Engineer: The target is tRNA (guanine-N(7)-)-methyltransferase from Pelagibius: MSVSPGKRNLYGRRQGRPLRAARRATLEERLPLLQIDLPEAPFEVSAAALFDPLPPRLYLEIGFGGGEHLAWQAADQPDLGIVAAEYFMTGVAGLLHQWPEGPQTAALRLFIGDARDLMERLPDALFDKIFILFPDPWPKRRHHKRRLIQPATVDLLARLLKDGGELRFATDDPGYLAWALERLTAHRQLAWQVTGPADWRLRPEVWPATRYEQKALRAGRQPAFLRFRKAADPD

The starting minibinder is: MRLREILRKVIKELTEKYKNDPELYLRVAASVLKIAEEYLESGVISEEDFKELEKDLEEEVEKVKKEAEEEK

Predicted starting complex, target first:
Amino acid sequence: MSVSPGKRNLYGRRQGRPLRAARRATLEERLPLLQIDLPEAPFEVSAAALFDPLPPRLYLEIGFGGGEHLAWQAADQPDLGIVAAEYFMTGVAGLLHQWPEGPQTAALRLFIGDARDLMERLPDALFDKIFILFPDPWPKRRHHKRRLIQPATVDLLARLLKDGGELRFATDDPGYLAWALERLTAHRQLAWQVTGPADWRLRPEVWPATRYEQKALRAGRQPAFLRFRKAADPD
Amino acid sequence: MRLREILRKVIKELTEKYKNDPELYLRVAASVLKIAEEYLESGVISEEDFKELEKDLEEEVEKVKKEAEEEK
Repeated sequence: MSVSPGKRNLYGRRQGRPLRAARRATLEERLPLLQIDLPEAPFEVSAAALFDPLPPRLYLEIGFGGGEHLAWQAADQPDLGIVAAEYFMTGVAGLLHQWPEGPQTAALRLFIGDARDLMERLPDALFDKIFILFPDPWPKRRHHKRRLIQPATVDLLARLLKDGGELRFATDDPGYLAWALERLTAHRQLAWQVTGPADWRLRPEVWPATRYEQKALRAGRQPAFLRFRKAADPD
Repeated sequence: MRLREILRKVIKELTEKYKNDPELYLRVAASVLKIAEEYLESGVISEEDFKELEKDLEEEVEKVKKEAEEEK
């Protein structure tokens, strides 16, 4: 009896190793061209070291996960440069697999590691928008120190935003929502952009659905989508 | 720190930031109340916690309204 392995078995089993090898080859070929190397401390990464020429608009995405939002952002954006940070290599491989190709695609630079190390070394007022979408919520109280949104991180975010720039944060964890609201609203230069519940309950149409958002909805959780604007220097 | 206490701090910070624009403040306050209502409905906070947050928010709203009247 010849049992066809079936599409699932043939595809998954055999493609597992070829997919991993192809993904590794893509990583080895492309990552060195994109990777940001931090200079010797205490020197900063110059804007020219990120992009030459410097795009008129710059975004930062922290913890881009599987890369869905980042790849969507990059399409048809020739005047955009994106700096992206991710700790896990599987996310980097996923991003590069789906990266749009072409002359109209945004420029990209990648940092692999703790995003805070990068943020500390970047120039002031560099980004038009910063995205932190569905960061790990660390729901247990003893783990709250691990949350990305801490006062020091908020100081870095505000410093890196241009005046009038925007931080976008999303979470499906109620505790993290309140935690992030508290810490973001406490910063004197960040103002929550909200005129009613729709401004944070509904995903803005310019935000693509991500696998994390869809997972939350299937689990019966409601994602929240926050926007904060950086005010010009206070008097 | 309990979720109620976190939201109380949010209410205070938002009041300070928005007190000089009462119309906008009332809409921001409505967003905070909606968050608290969702927490109550999902069991994330108790009815007692919700009532305390509602009371705190009403008090801050009244302060903003009173100060706006005095500036007229």

Analyst: All structures and binding outcomes here are computed, and none has been measured experimentally.

Engineer: The binder's Leu3, in helix 1, only grazes the target's Pro174, Gly175 and Ala178. What does L3N do?

Analyst: The mutant is predicted to bind far more weakly, with no reliable placement on the target. Even this light contact may need a nonpolar side chain.

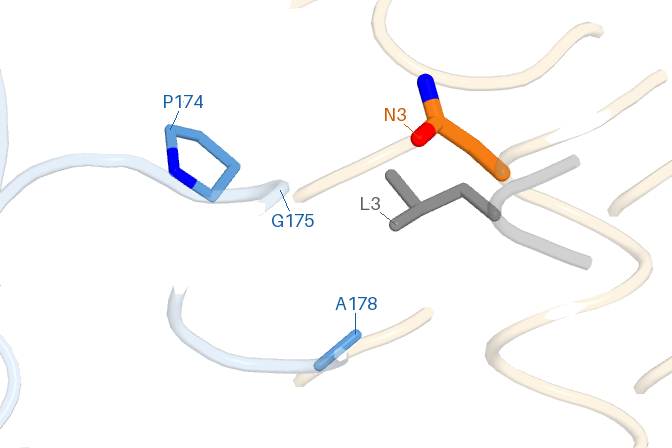
L3N beside target Pro174, Gly175 and Ala178, with the old side chain gray, the new one orange and target residues blue. Here and below, any dashes link polar atoms that lie close in one sampled model; the text counts only contacts that most of the models share.

Engineer: In helix 2, Glu38 forms a salt bridge with the target's Arg201. What about E38D?

Analyst: It ranks about the same, so the starting design remains the running best. The shorter aspartate keeps the bridge, which may explain the tolerance, while other contacts come and go.

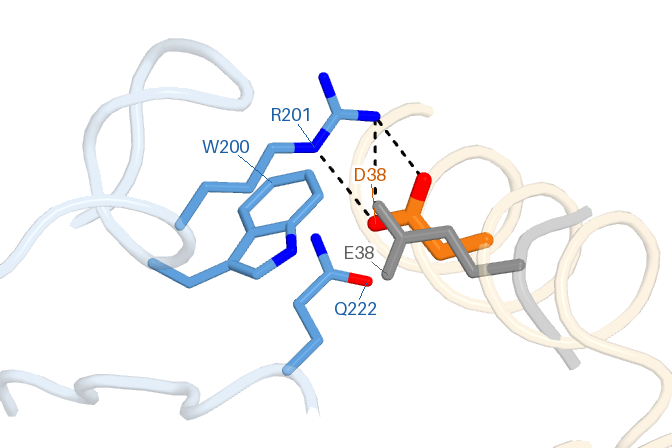
E38D with target Trp200, Arg201 and Gln222.

Engineer: Leu7, in helix 1, rests against the target's Ala178. How does L7K fare?

Analyst: It brings a large predicted loss and leaves the binding mode uncertain. Alanine's methyl group offers a charge no partner, so lysine probably spoils a hydrophobic contact.

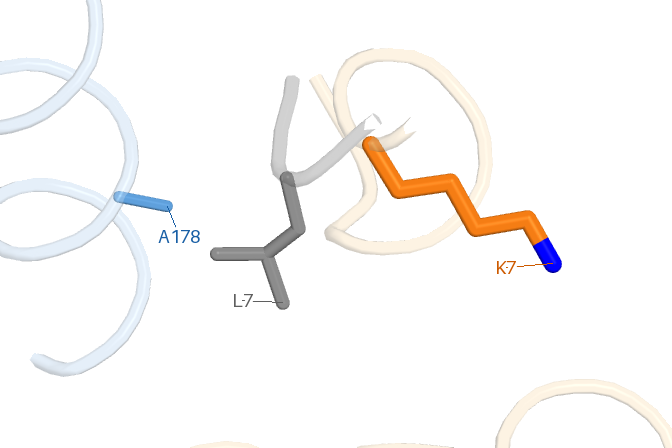
L7K with target Ala178.

Engineer: One turn along, Val10 sits against the target's Leu181 and Glu182. What happens with V10W?

Analyst: The mutant scores far below the running best, and no dependable complex emerges. Tryptophan is likely too bulky for the space valine fills.

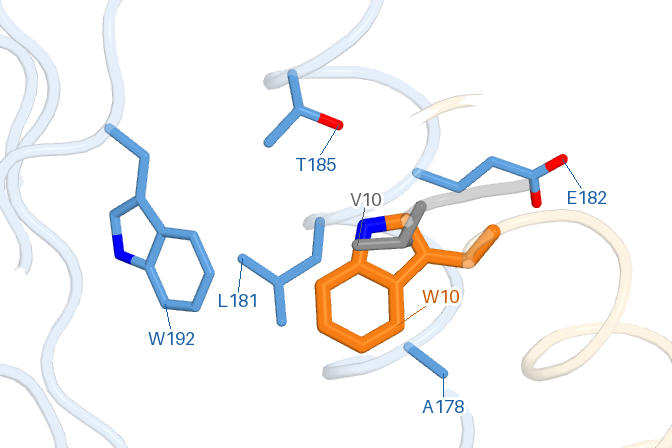
V10W with target Ala178, Leu181, Glu182, Thr185 and Trp192.

Engineer: Tyr18, also in helix 1, hydrogen-bonds to the backbone of the target's Trp192. And Y18F?

Analyst: The predicted effect is strongly negative, with no trustworthy pose. Phenylalanine lacks the hydroxyl for that bond, which this design may depend on.

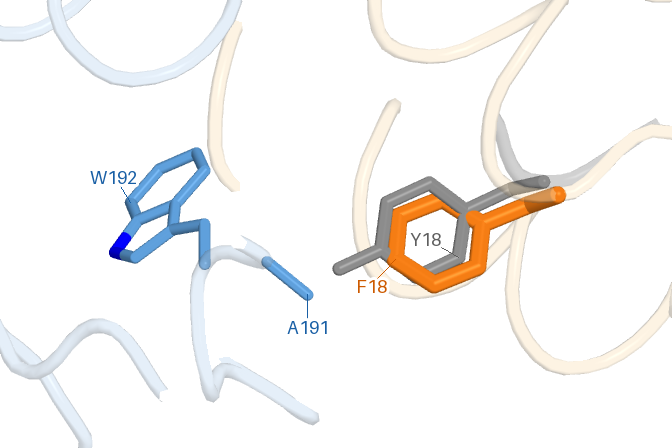
Y18F laid onto the earlier design's pose, with target Ala191 and Trp192.

Engineer: Back at Leu3, lightly touching the target's Pro174, Gly175 and Ala178, what does L3F give?

Analyst: It ranks worse, though by less than asparagine, and its placement is also unresolved. Hydrophobicity may help here, but leucine's shape seems to fit better than a rigid ring.

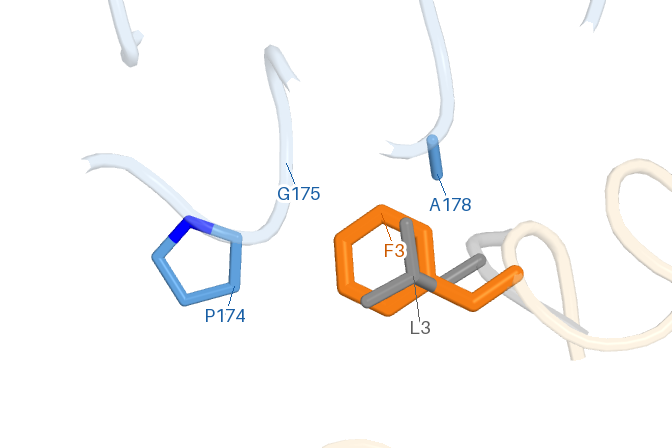
L3F with target Pro174, Gly175 and Ala178.

Engineer: Tyr39, in helix 2, lies against the target's Pro174 and hydrogen-bonds to its backbone. How about Y39I?

Analyst: That is a predicted loss, without a reliable pose. Isoleucine has neither the ring to cover proline nor the hydroxyl, and either absence could matter.

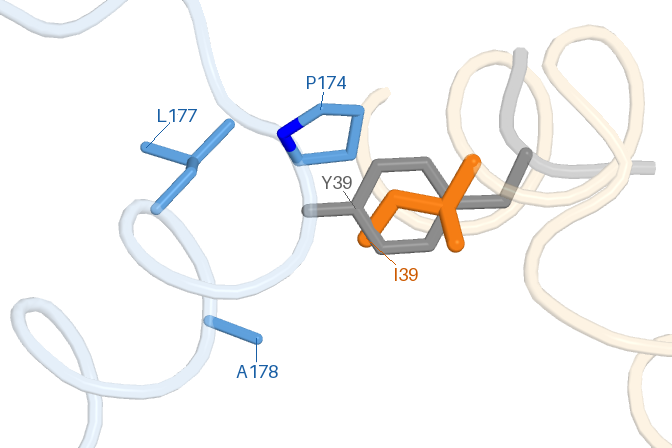
Y39I with target Pro174, Leu177 and Ala178.

Engineer: Lys17, in helix 1, hydrogen-bonds to the target's backbone at Thr185, His187 and Leu190. What comes of K17I?

Analyst: It scores far below the running best, and where it would sit is unclear. Lysine's amine probably caps carbonyls at the end of the target helix, which isoleucine cannot do.

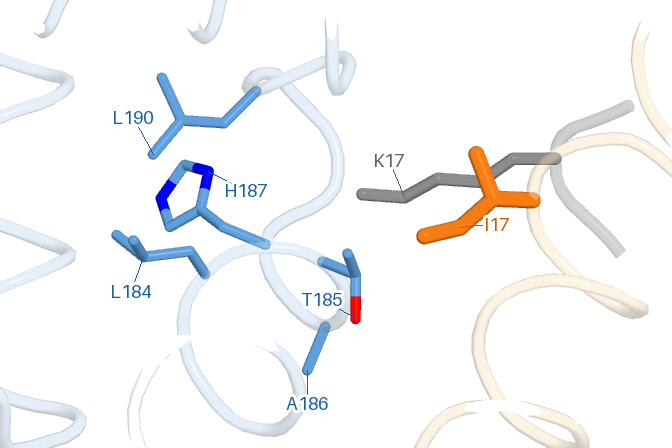
K17I with target Leu184, Thr185, Ala186, His187 and Leu190.

Engineer: What if Val10, against the target's Leu181 and Glu182, takes the change V10H?

Analyst: Binding is predicted to be much weaker, with no convincing arrangement of the chains. Histidine and tryptophan both fare badly, suggesting this spot wants something compact and nonpolar.

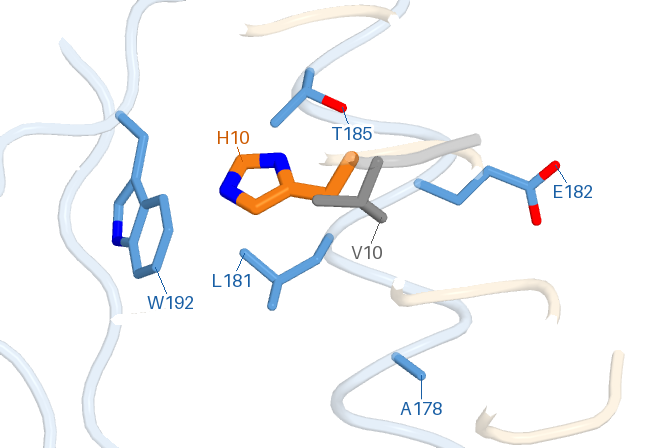
V10H laid onto the earlier design's pose, with target Ala178, Leu181, Glu182, Thr185 and Trp192.

Engineer: Ile6, in helix 1, contacts the target's Ala178 and Glu182. What does I6L do?

Analyst: The mutant is predicted to bind more tightly and becomes the running best. Leu6 keeps Ala178 and reaches Trp179, although the binder's Lys9 loses its salt bridge to the target's Glu182. Branching farther from the backbone may let leucine fit the target helix better.

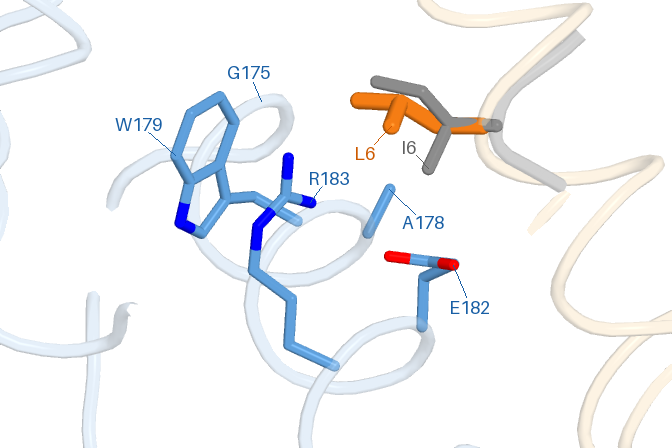
I6L with target Gly175, Ala178, Trp179, Glu182 and Arg183.

Engineer: Glu13, on the same binder helix, touches the target's Thr185 and Ala186, close to the like charge of Glu182. What does adding E13N do?

Analyst: It gives a large predicted gain, making I6L+E13N the running best. Asn13 keeps both contacts and hydrogen-bonds to Thr185 and the backbone of Glu182. Relief of repulsion and the new bonds probably both contribute.

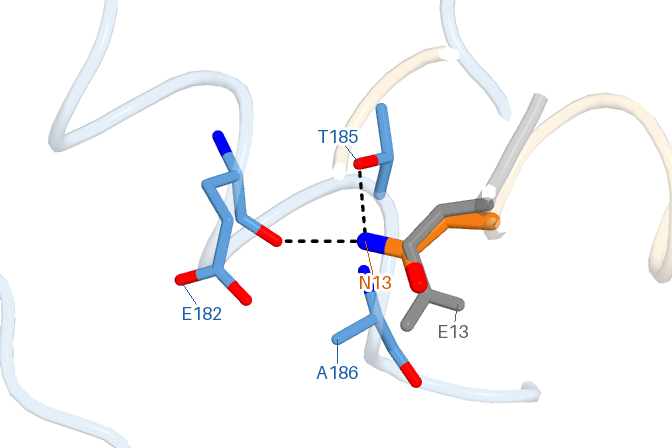
E13N with target Glu182, Thr185 and Ala186.

Engineer: Lys17 still bonds to the target's backbone at Thr185, His187 and Leu190. How does K17E compare?

Analyst: It ranks far worse and cannot be placed with confidence. A carboxylate cannot donate hydrogen bonds to those carbonyls and would likely repel them. As with isoleucine, the amine seems to be what is missing.

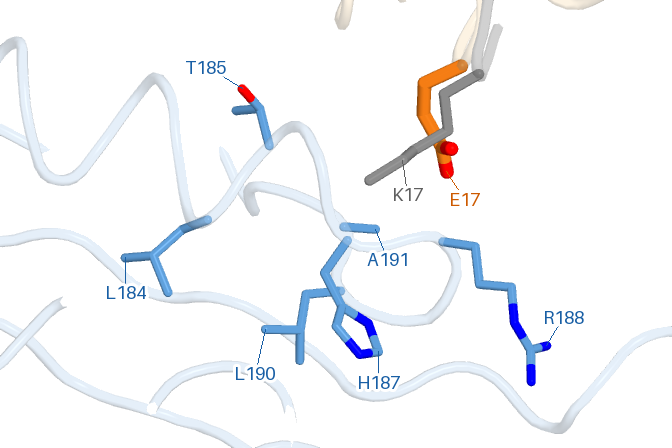
K17E with target Leu184, Thr185, His187, Arg188, Leu190 and Ala191.

Engineer: In the running best, Tyr18 only brushes the target's Ala191 and Trp192. What does Y18F do here?

Analyst: The predicted effect is neutral, and the change is not kept. Phe18 settles against Ala191. Tyrosine's hydrogen bond is already absent from this design, which may explain why the same change costs so much in the starting design and little here.

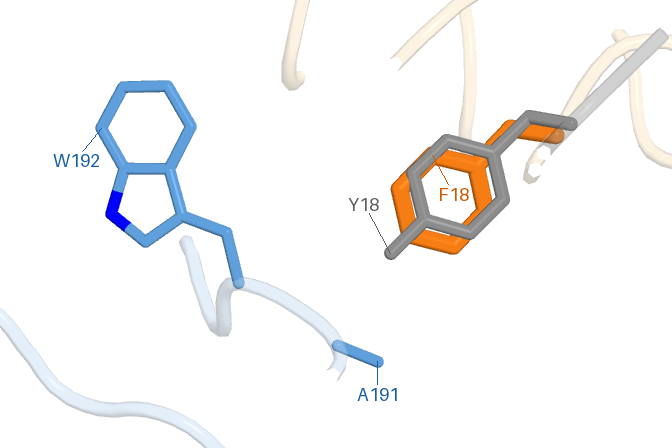
Y18F with target Ala191 and Trp192.

Engineer: Glu38 now leans on the target's Trp200 as well as pairing with Arg201. What about E38I?

Analyst: The mutant scores far below the running best. Ile38 touches both residues but cannot form the salt bridge. Given that aspartate is tolerated in the starting design, negative charge appears to matter more than length.

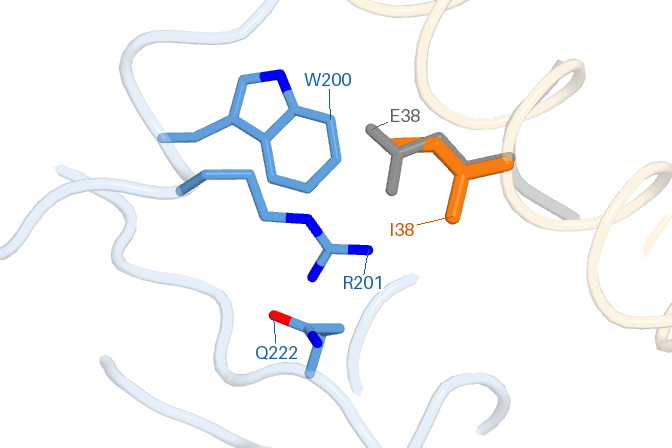
E38I with target Trp200, Arg201 and Gln222.

Engineer: Ser31, in helix 2, sits against the target's Trp192. And S31D?

Analyst: It ranks level with the running best and is not carried forward. Asp31 touches Trp192, Val194, Gly196 and Trp200, and hydrogen-bonds to Trp200. Meanwhile the binder's Leu14 and Val32 lose contact with Trp192, and its Ala30 with Pro197, so gains and losses may cancel.

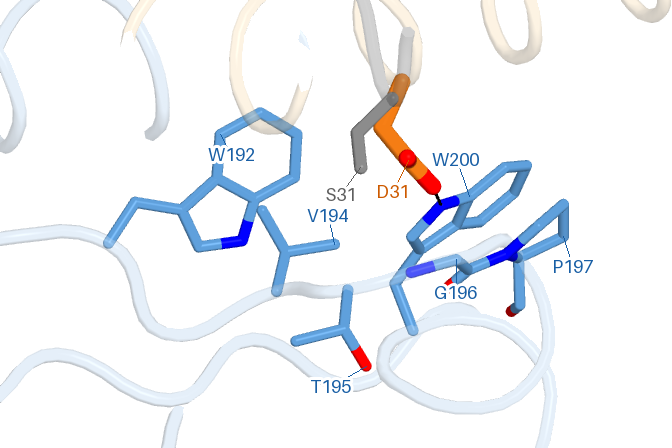
S31D with target Trp192, Val194, Thr195, Gly196, Pro197 and Trp200.

Engineer: Which design is best overall?

Analyst: I6L+E13N, which is predicted to bind far more tightly than the start, with a confidently modelled interface: MRLRELLRKVIKNLTEKYKNDPELYLRVAASVLKIAEEYLESGVISEEDFKELEKDLEEEVEKVKKEAEEEK

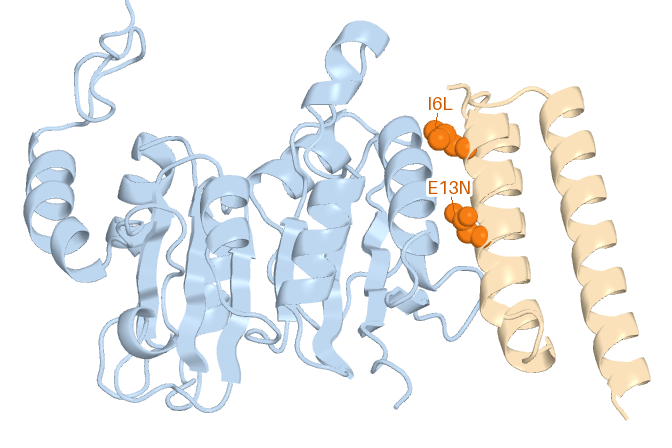
The whole final complex, with the target pale blue, the binder pale orange and the side chains changed by I6L+E13N as orange spheres.

Engineer: What does this target want from a binder?

Analyst: On binder helix 1, the predictions favor leucines at 3, 6 and 7 against the target's Gly175, Ala178 and Trp179, and a compact valine at 10 against Leu181. They favor neutral, hydrogen-bonding asparagine at 13, beside the target's Glu182 and Thr185, and lysine at 17 for the backbone just beyond.

On helix 2, they favor an acidic residue at 38 for the target's Arg201 and tyrosine at 39 for Pro174. The binder's Leu14, Val28 and Val32 cover Trp192, and its Lys34 and Ile35 cover Trp200, though their importance is untested. Position 31 accepts serine or aspartate, and 18 accepts phenylalanine only in the improved design.

The predictions argue against rings at 3 or 10, asparagine at 3, lysine at 7, glutamate at 13, and giving up the amine at 17, the negative charge at 38 or the tyrosine at 39.